# Shaping an antibody Fv against a YugN-like protein

The target is a YugN-like family protein from Paenibacillaceae.

Target sequence: MIVENTGLDGLKSDLAYLDESAEKVGFIRWQWEYYRATYDYKIEFNNDDYYLRINTRAVEGKLERPDAVLAIEAVYMGRATFPHGLEYESEIPAQVIKTANSKLTELKELLEA

Starting Fv, with VH and VL each numbered sequentially: VH: QVQLQESGPGLVKPSETLSLTCTVSGFSISSNAFHWVRQAPGKGLEWLGVINSDGNYLYNTPFTSRLTISVDTSKNQFSLKLSSVTAADTAVYYCARLPSEDGDHWGQGTLVTVSS VL: EIVLTQSPDFQSVTPKEKVTITCRASQSIADYLHWYQQKPDQSPKLLIKHASESLSGIPSRFSGSGSGTDFTLTINSLEAEDAATYYCQQSFIPPFTFGQGTKLEIK

Here is the predicted structure of the unmutated complex.
Amino acid sequence: MIVENTGLDGLKSDLAYLDESAEKVGFIRWQWEYYRATYDYKIEFNNDDYYLRINTRAVEGKLERPDAVLAIEAVYMGRATFPHGLEYESEIPAQVIKTANSKLTELKELLEA
Amino acid sequence: QVQLQESGPGLVKPSETLSLTCTVSGFSISSNAFHWVRQAPGKGLEWLGVINSDGNYLYNTPFTSRLTISVDTSKNQFSLKLSSVTAADTAVYYCARLPSEDGDHWGQGTLVTVSS
Amino acid sequence: EIVLTQSPDFQSVTPKEKVTITCRASQSIADYLHWYQQKPDQSPKLLIKHASESLSGIPSRFSGSGSGTDFTLTINSLEAEDAATYYCQQSFIPPFTFGQGTKLEIK
């Protein structure tokens, strides 16, 4: 599911600060495209795993450099599938959504500081 | 000049495992992600999955139980295995880097036929 | 998953004419829509990235437009070598799906 009205849309940060802020909240960065980084937060609930994912794009510089500027573009969630995919057909439990929203708020506060 | 080259058997029997390797040259895979895409004869493109150099991956939903994508950074290679194949898995298989700063990079494609 | 629906599936076209191909997404994908050309027995080739961004080495007659859910690839003055199948692809959220394709043939 796409998470809307997060207040994160279009926020920019350099890579070093975004990595630091995301790590403090508990996100792990990885990359599946050349100029795009993904930040994952894993939420375990009732023997299922869910991911809160944040897509970012380098709008200045390259992801190799700590001073690259990244913009937040998409926030979405899905149930983890073996091996390590996401599916979006299952309903996301209310407790998982609550945890996800708390983490997004924490991240937004760090990025606006 | 990034070059990608698929290799593997062109013929696989039903119920067996299809196995392909993509060799990347002119570029290290250590900071990038690579995709597998297939195309059945006369059909459109189908995205299969992506893997990065750390071994993190995502698969298209229909393939989650049958598909394994892996990476060997020491050989600058990544691989695809598709288990329990049927005639519906007959396709040209492409490895690719999509999209990138320089546009895109595709292998030439390799036809895999599933036939008894 | 995000479904991309192209229109038309097939079009027979005359050289020098303007050709438009549309791609509609089942939900907003911002500008994360890419256009590929595939000629017979060849690998796909990227024409336009991020809805409208041009690429070095791609003829200027190719252009893209749109955002959100509705996207258009335009070939402003068709050349004979443009006979091919055209695909849109989204990279907004996985799976990174393709449209079903649009085949252009020369009359």

However plausible they look, all structures and binding effects here are computed, not measured.

## The surface around target W32 and R36

The first design combines VH L58A + VL F92L. VH L58 lies against target W30, W32 and H84, while VL F92 rests on target A74 and hydrogen-bonds through its backbone to target R36 and N55. Compared with the starting Fv, our first working design, the pair is predicted to bind worse. No reliable pose emerges, so lost hydrophobic packing from the smaller side chains is only a guess at the cause.

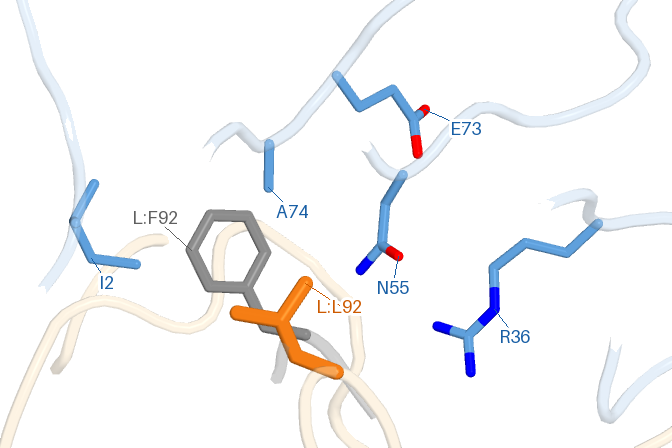
VL F92L, with the old side chain in gray, the new one in orange, and target residues including R36, N55 and A74 in blue. These views use one predicted model apiece and draw its polar contacts as dashes; a bond that most other predictions lack is treated as absent in the text.

Next comes VH F34W + VL F96W. VH F34 has no consistent target contact, and VL F96 sits against target W32. For binding, the pair is predicted to be beneficial, and it enters the working design. VL W96 still meets target W32, perhaps offering it more aromatic surface, while VH W34 could act only indirectly. Elsewhere, VH F27 reaches target Y34 and VL F92 reaches target I2, though VH E101 loses its hydrogen bond to target Y35.

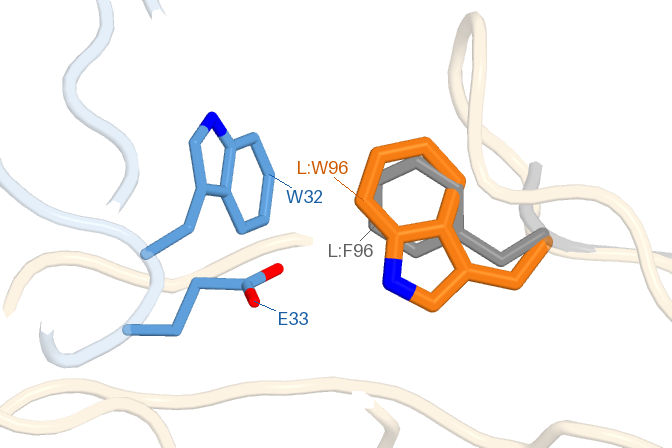
VL F96W beside target W32 and E33.

VH L58H + VL P94V changes two residues that touch target W32; the proline also contacts target Y76 and makes a backbone hydrogen bond to target Y88. Set against the working design, this variant is expected to bind far more weakly and is dropped. It cannot be placed confidently on the target. A more polar side chain at VH 58 or a less constrained CDR-L3 might be responsible.

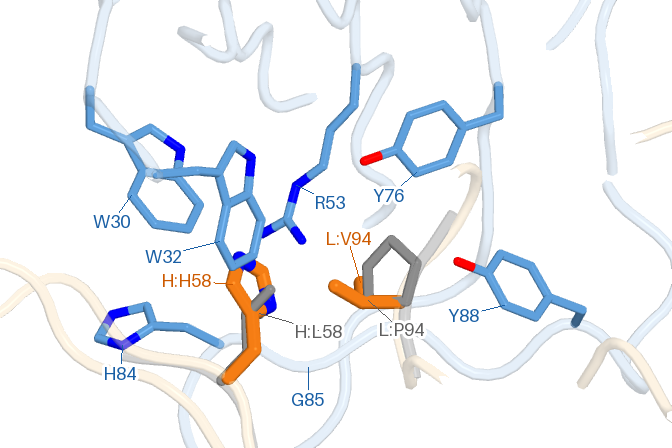
VH L58H + VL P94V laid onto the earlier design's pose, near target W30, W32, Y76 and Y88.

In VH S100G + VL A30L + VL S91N, the old VH serine touches target Y35, the alanine has no regular partner, and the VL serine bonds through its backbone to target R36. With these applied, predicted binding is enhanced, and all three are carried forward. VL N91 keeps the backbone bond and adds a hydrogen bond to target E33, plausibly because an amide reaches farther than a serine hydroxyl. VL L30 meets target E73, VH G100 grazes target Y34, and VL D31 gains a salt bridge to target R57. The credit cannot be divided among the substitutions.

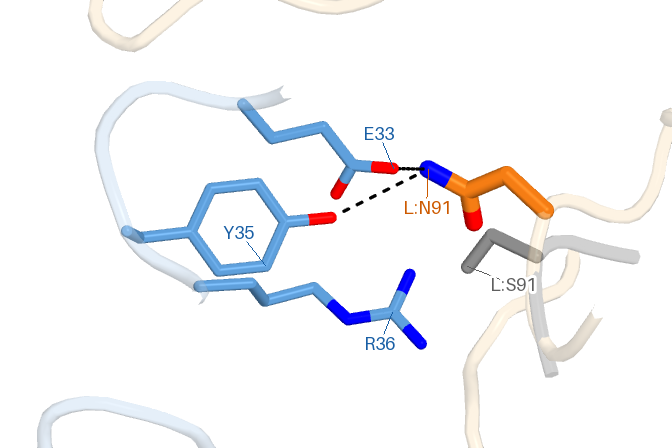
VL S91N with target E33, Y35 and R36.

VH P99L + VL I93V replaces a proline that skims target Y34 and Y35 and an isoleucine lying on target Y76. The prediction is weakened binding relative to the working design, which stands. The leucine only brushes target E33 and Y34, and the valine still reaches target Y76. VL Y32 loses its packing against target Y35, which may matter, but the substituted residues' own contacts explain little.

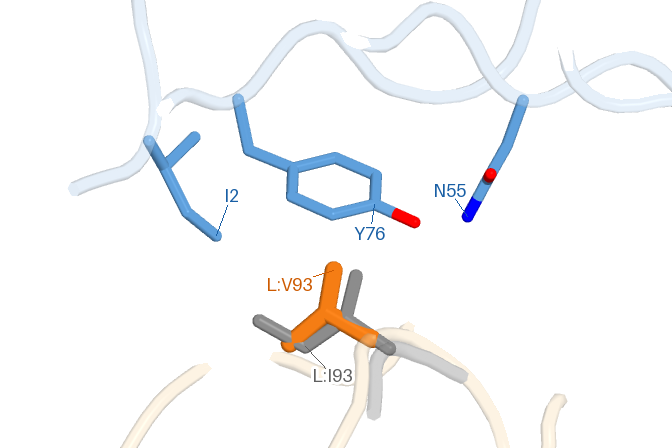
VL I93V near target I2, N55 and Y76.

VL Y32D + VL E53Y alters a tyrosine that lies against target Y35, R36 and E73, hydrogen-bonding to the last, and a glutamate that scarcely reaches target R57. Against the working design, it is predicted to be worse and is set aside. VL D32 forms a salt bridge with target R36, but both it and VL D31 now sit near the negative charge of target E73. Repulsion and lost ring packing probably outweigh the new bridge, and VL F92 also loses its backbone bond to target R36.

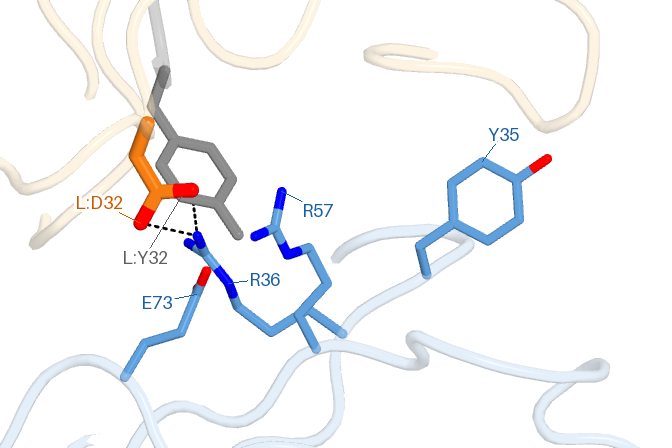
VL Y32D among target Y35, R36, R57 and E73.

## CDR-H2 and the loop at target P83 and H84

VH N56Q + VH Y57L changes neighbours that rest on target W30 and P83, respectively. For binding, the pair is computed to be strongly beneficial, and both join the working design. VH Q56 stays on target W30, while VH L57 packs against target H84. Nearby, VH Y59 gains packing and a backbone-to-backbone hydrogen bond with that histidine. The pair seems to let CDR-H2 settle more closely along the target loop, so part of the gain may come through an unchanged residue.

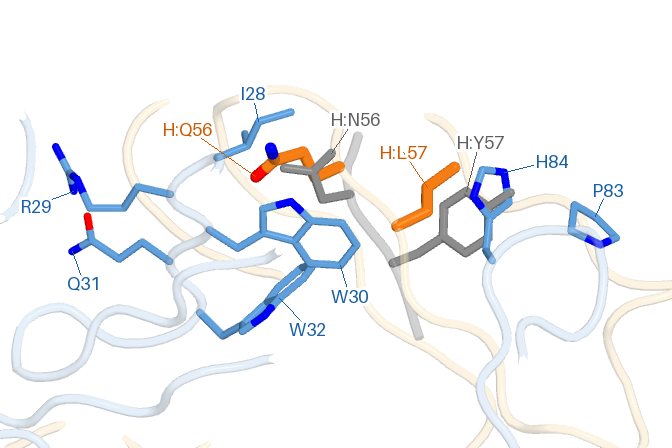
VH N56Q + VH Y57L with target residues including W30, P83 and H84.

The next design is VH Y59R + VH G100A + VL Q27M. The tyrosine covers target P83 and H84, while the glycine and glutamine only graze target Y34 and I2, respectively. Versus the working design, the variant is predicted to bind far more weakly and is not kept. The alanine and methionine pack more fully on those same partners. However, VH R59 trades the tyrosine's contacts for a hydrogen bond to the backbone of target F82, and VH L57 leaves target H84. Losing that hold on the histidine is the likeliest cost.

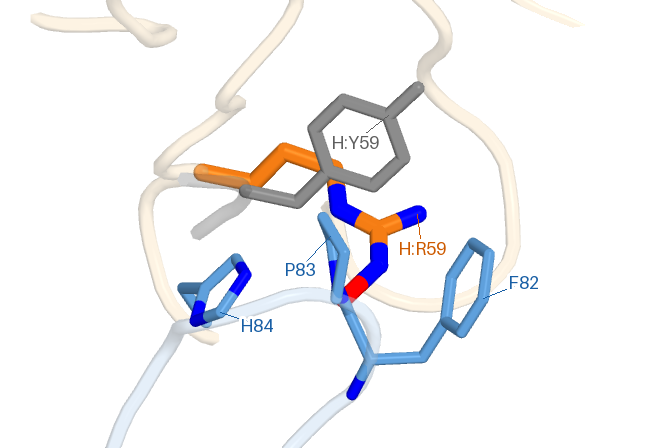
VH Y59R beside target F82, P83 and H84.

## CDR-L3, CDR-H2 and the stretch from target W30 to R36

In VH E101D + VL N91H + VL I93R, the glutamate has packing and a backbone bond with target Y34, the asparagine bonds to target E33 and R36, and the isoleucine lies on target Y76 and Y88. With these applied, expected binding is greatly reduced, so none is retained. Both new VL residues keep their partners and even add hydrogen bonds. The shorter VH D101 loses steady contact, however, and VL P94 comes off target Y76. The extra bonds apparently do not repay the lost packing.

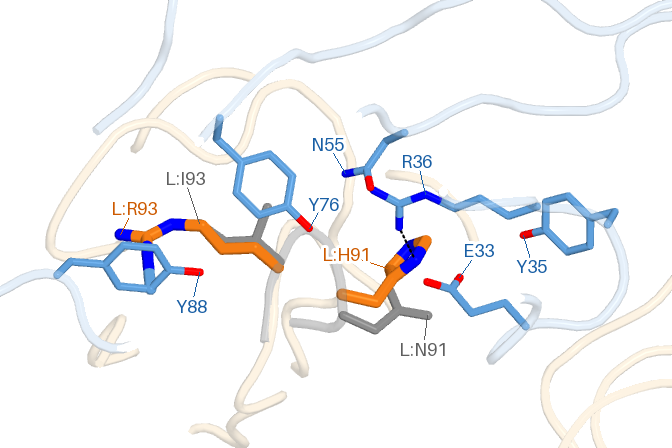
VL N91H + VL I93R near target E33, R36, Y76 and Y88.

VH Q56H + VL D31G + VL N91W changes residues that respectively touch target W30, form a salt bridge with target R57, and bond to target E33 and R36. The prediction is much weakened binding, leaving the working design as it is. The histidine still meets target W30, but glycine cannot make the salt bridge and tryptophan keeps only the backbone bond to target R36. VL H50 also loses its packing and hydrogen bond with target Y35. Together, these polar losses could account for the drop.

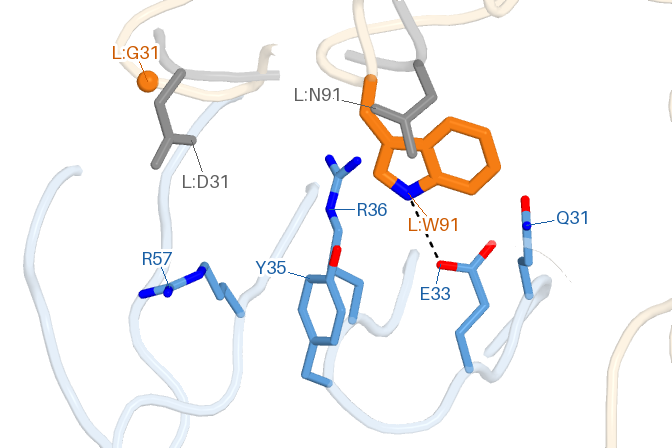
VL N91W + VL D31G near target E33, Y35, R36 and R57.

In VH I51L + VH L58V + VL P94Y, the isoleucine brushes target W32, the leucine spans target W30 and W32, and the proline contacts target Y76 and Y88. Compared with the working design, the trio is predicted to be far worse and is discarded. The pose shifts: VH L51 has no steady partner, VH V58 meets target W30 and H84, and VL Y94 lies on target W30 and W32. VH V50 and N52 lose contacts with target W32 and Q31, respectively. The large tyrosine may be displacing CDR-H2 from the tryptophans.

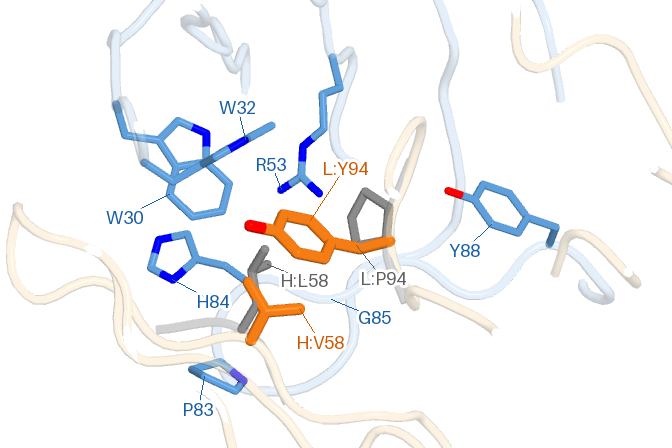
VL P94Y + VH L58V with target W30, W32, H84 and Y88.

VH Y59F + VL N91Y revisits the tyrosine on target P83 and H84 and the asparagine bonded to target E33 and R36. For binding, the pair is predicted to be strongly detrimental and is dropped. VH F59 preserves the tyrosine's contacts, so suspicion falls on VL Y91. It packs against target R36 but lacks the bond to target E33, and VL H50 again parts from target Y35. As with tryptophan, a big ring may crowd this spot.

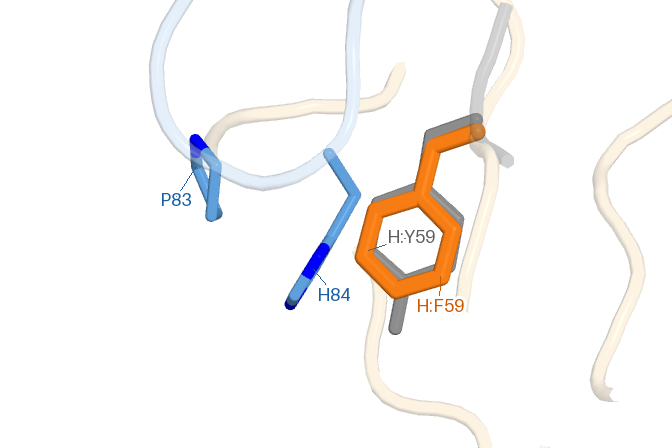
VH Y59F against target P83 and H84.

VH L58A + VH P99L + VL N91S replaces the leucine on target W30 and W32, the proline skimming target E33 and Y35, and the same VL asparagine. Versus the working design, this variant is expected to bind more weakly and is not adopted. VH L99 gains packing on target E33 and a backbone bond with target Y34. That apparently falls short of offsetting the losses: VH A58 no longer reaches target W30, VL S91 misses target E33, and VL H50 leaves target Y35.

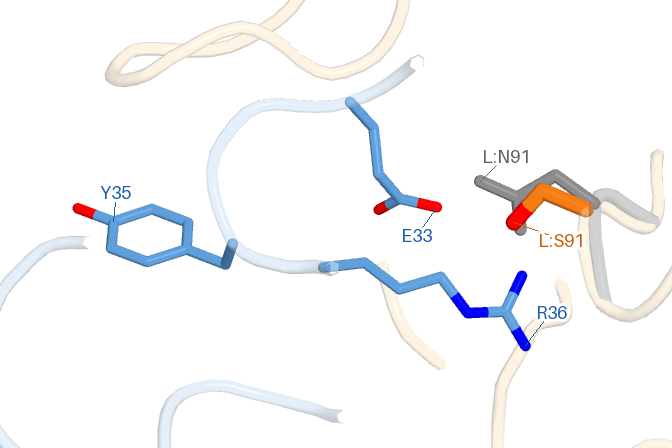
VL N91S beside target E33, Y35 and R36.

VH L58A + VL N91S makes the same changes to the leucine and asparagine while leaving VH P99 alone. With this pair applied, predicted binding is greatly reduced, and the working design stands. Their contacts with target W30 and E33 vanish again. This time the pose also shifts, costing VH L57 its packing and VH Y59 its backbone bond with target H84. Comparison with the preceding design suggests that VH P99L cushions the damage in this background.

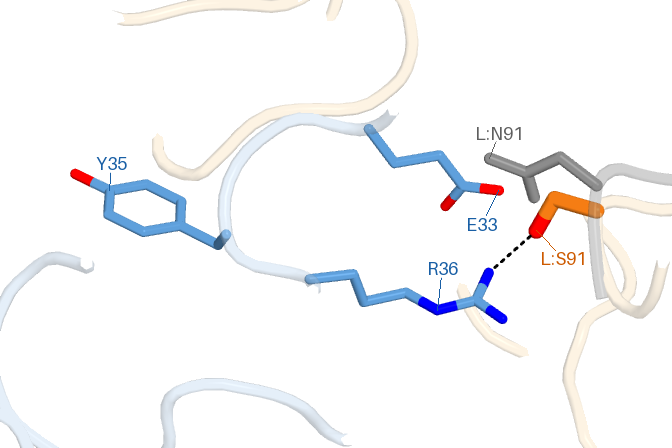
VL N91S with target E33, Y35 and R36 drawn around it.

VH L57T + VL N91S changes the leucine on target H84 along with the asparagine bonded to target E33 and R36. The prediction is much weakened binding relative to the working design, so neither is kept. The threonine only grazes target W32 and H84, and the serine retains just the backbone bond to target R36. With no contacts changing elsewhere, these local losses probably explain the result, though their shares are unknown.

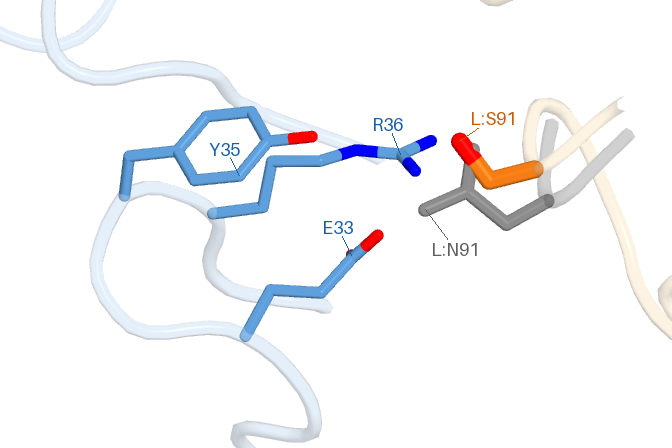
VL N91S and the neighbouring target residues E33, Y35 and R36.

In VH N52Y + VL Y32Q, the asparagine bonds to the backbone of target Q31 and touches target W32, while the tyrosine spreads over target Y35, R36, R57 and E73. Against the working design, the pair is computed to be far worse and is set aside. VL Q32 hydrogen-bonds to target R36 and E73 but packs less widely. VH Y52 rests on target Q31 and E33 without the old hydrogen bond, and VH A33, V50 and L58 all lose target W32. The new ring may be wedging that hydrophobic cluster open.

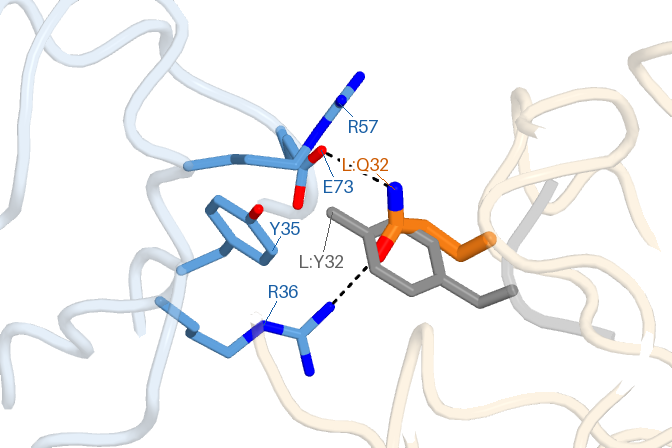
VL Y32Q among target Y35, R36, R57 and E73.

## CDR-H3 and the patches at target H84 and Y76

VH N52I + VH Y59T + VH P99Y replaces the asparagine at target Q31 and W32, the tyrosine on target P83 and H84, and the proline near target E33 and Y35. For binding, the set is predicted to be detrimental and is not retained. VH Y99 gains packing on target E33. VH I52 still touches target W32 but has no polar group to offer target Q31, and VH T59 keeps only the backbone bond with target H84. The missing amide and ring probably outweigh the gain.

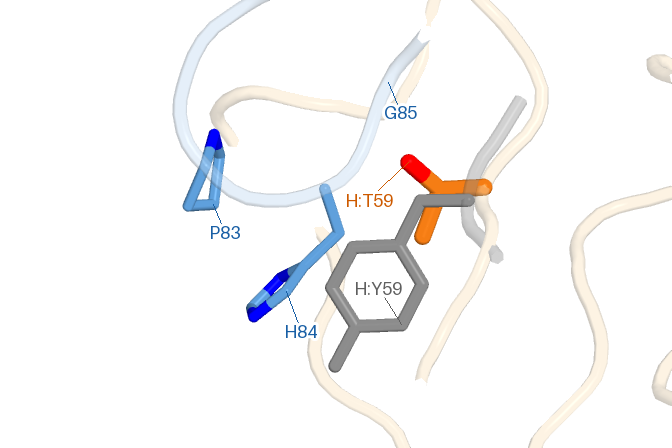
VH Y59T near target P83, H84 and G85.

VH G100L + VL I93D changes the glycine grazing target Y34 and the isoleucine on target Y76 and Y88. Versus the working design, the variant is predicted to bind far more weakly and is dropped. VL D93 makes a salt bridge with target R53 and hydrogen bonds to both tyrosines, while VH L100 finds no steady partner. The pose shifts, however, stripping VH L57 and Y59 of contacts with target P83 and H84. The attractive local bonds seem unable to compensate for unseating CDR-H2.

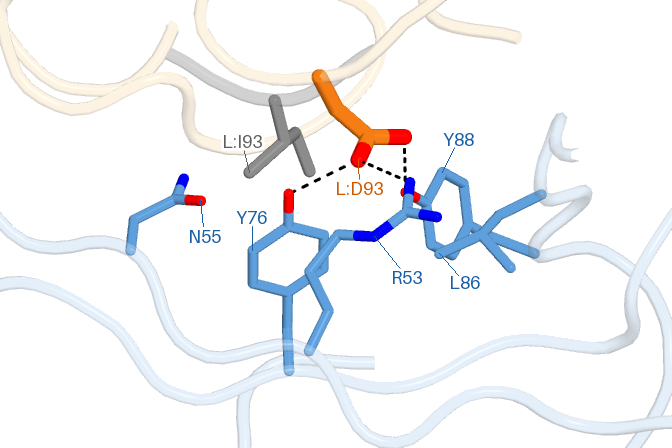
VL I93D with target residues including R53, Y76 and Y88.

## The whole interface

The best design carries VH F34W + VH N56Q + VH Y57L + VH S100G + VL A30L + VL S91N + VL F96W. Its interface is modelled confidently, and it is predicted to bind far better than the starting Fv.

Final sequence: VH: QVQLQESGPGLVKPSETLSLTCTVSGFSISSNAWHWVRQAPGKGLEWLGVINSDGQLLYNTPFTSRLTISVDTSKNQFSLKLSSVTAADTAVYYCARLPGEDGDHWGQGTLVTVSS VL: EIVLTQSPDFQSVTPKEKVTITCRASQSILDYLHWYQQKPDQSPKLLIKHASESLSGIPSRFSGSGSGTDFTLTINSLEAEDAATYYCQQNFIPPWTFGQGTKLEIK

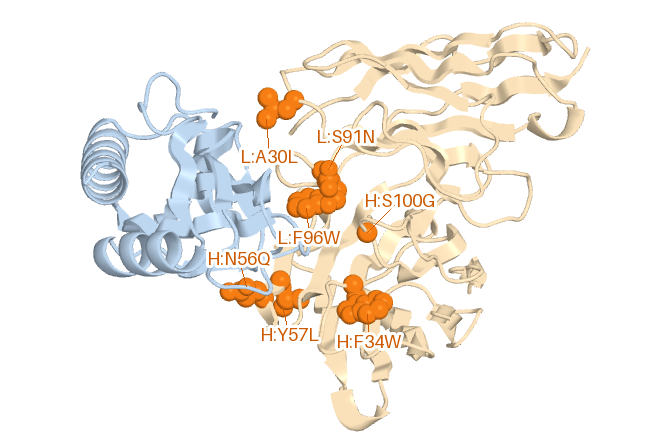
The whole final complex, with the target in pale blue, the Fv in pale orange, and side chains that differ from the start as orange spheres.

Because substitutions came in groups, preferences at single positions are inferences. The predictions favor hydrophobic packing around target W32 from VH A33, V50 and L58 and VL W96, with the small amide of VH N52 bonding to target Q31. They also favor VH Q56 and L58 against target W30, leucine at VH 57 against target H84, and an aromatic ring at VH 59 over target P83 and H84.

In VL, they favor asparagine at 91 to reach target E33, tyrosine at 32 to span the mixed charges of target R36, R57 and E73, and aspartate at 31 to pair with target R57. VL L30 adds packing on target E73. VL F92, I93 and P94 supply backbone bonds and a nonpolar surface for target A74, Y76 and Y88.

The predictions disfavor designs that shorten VH L58, put large rings at VH 52, VL 91 or VL 94, or place an acid at VL 32 beside target E73. Throughout, they favor preserving the packing on target W32 and H84 over adding a hydrogen bond or salt bridge at its expense.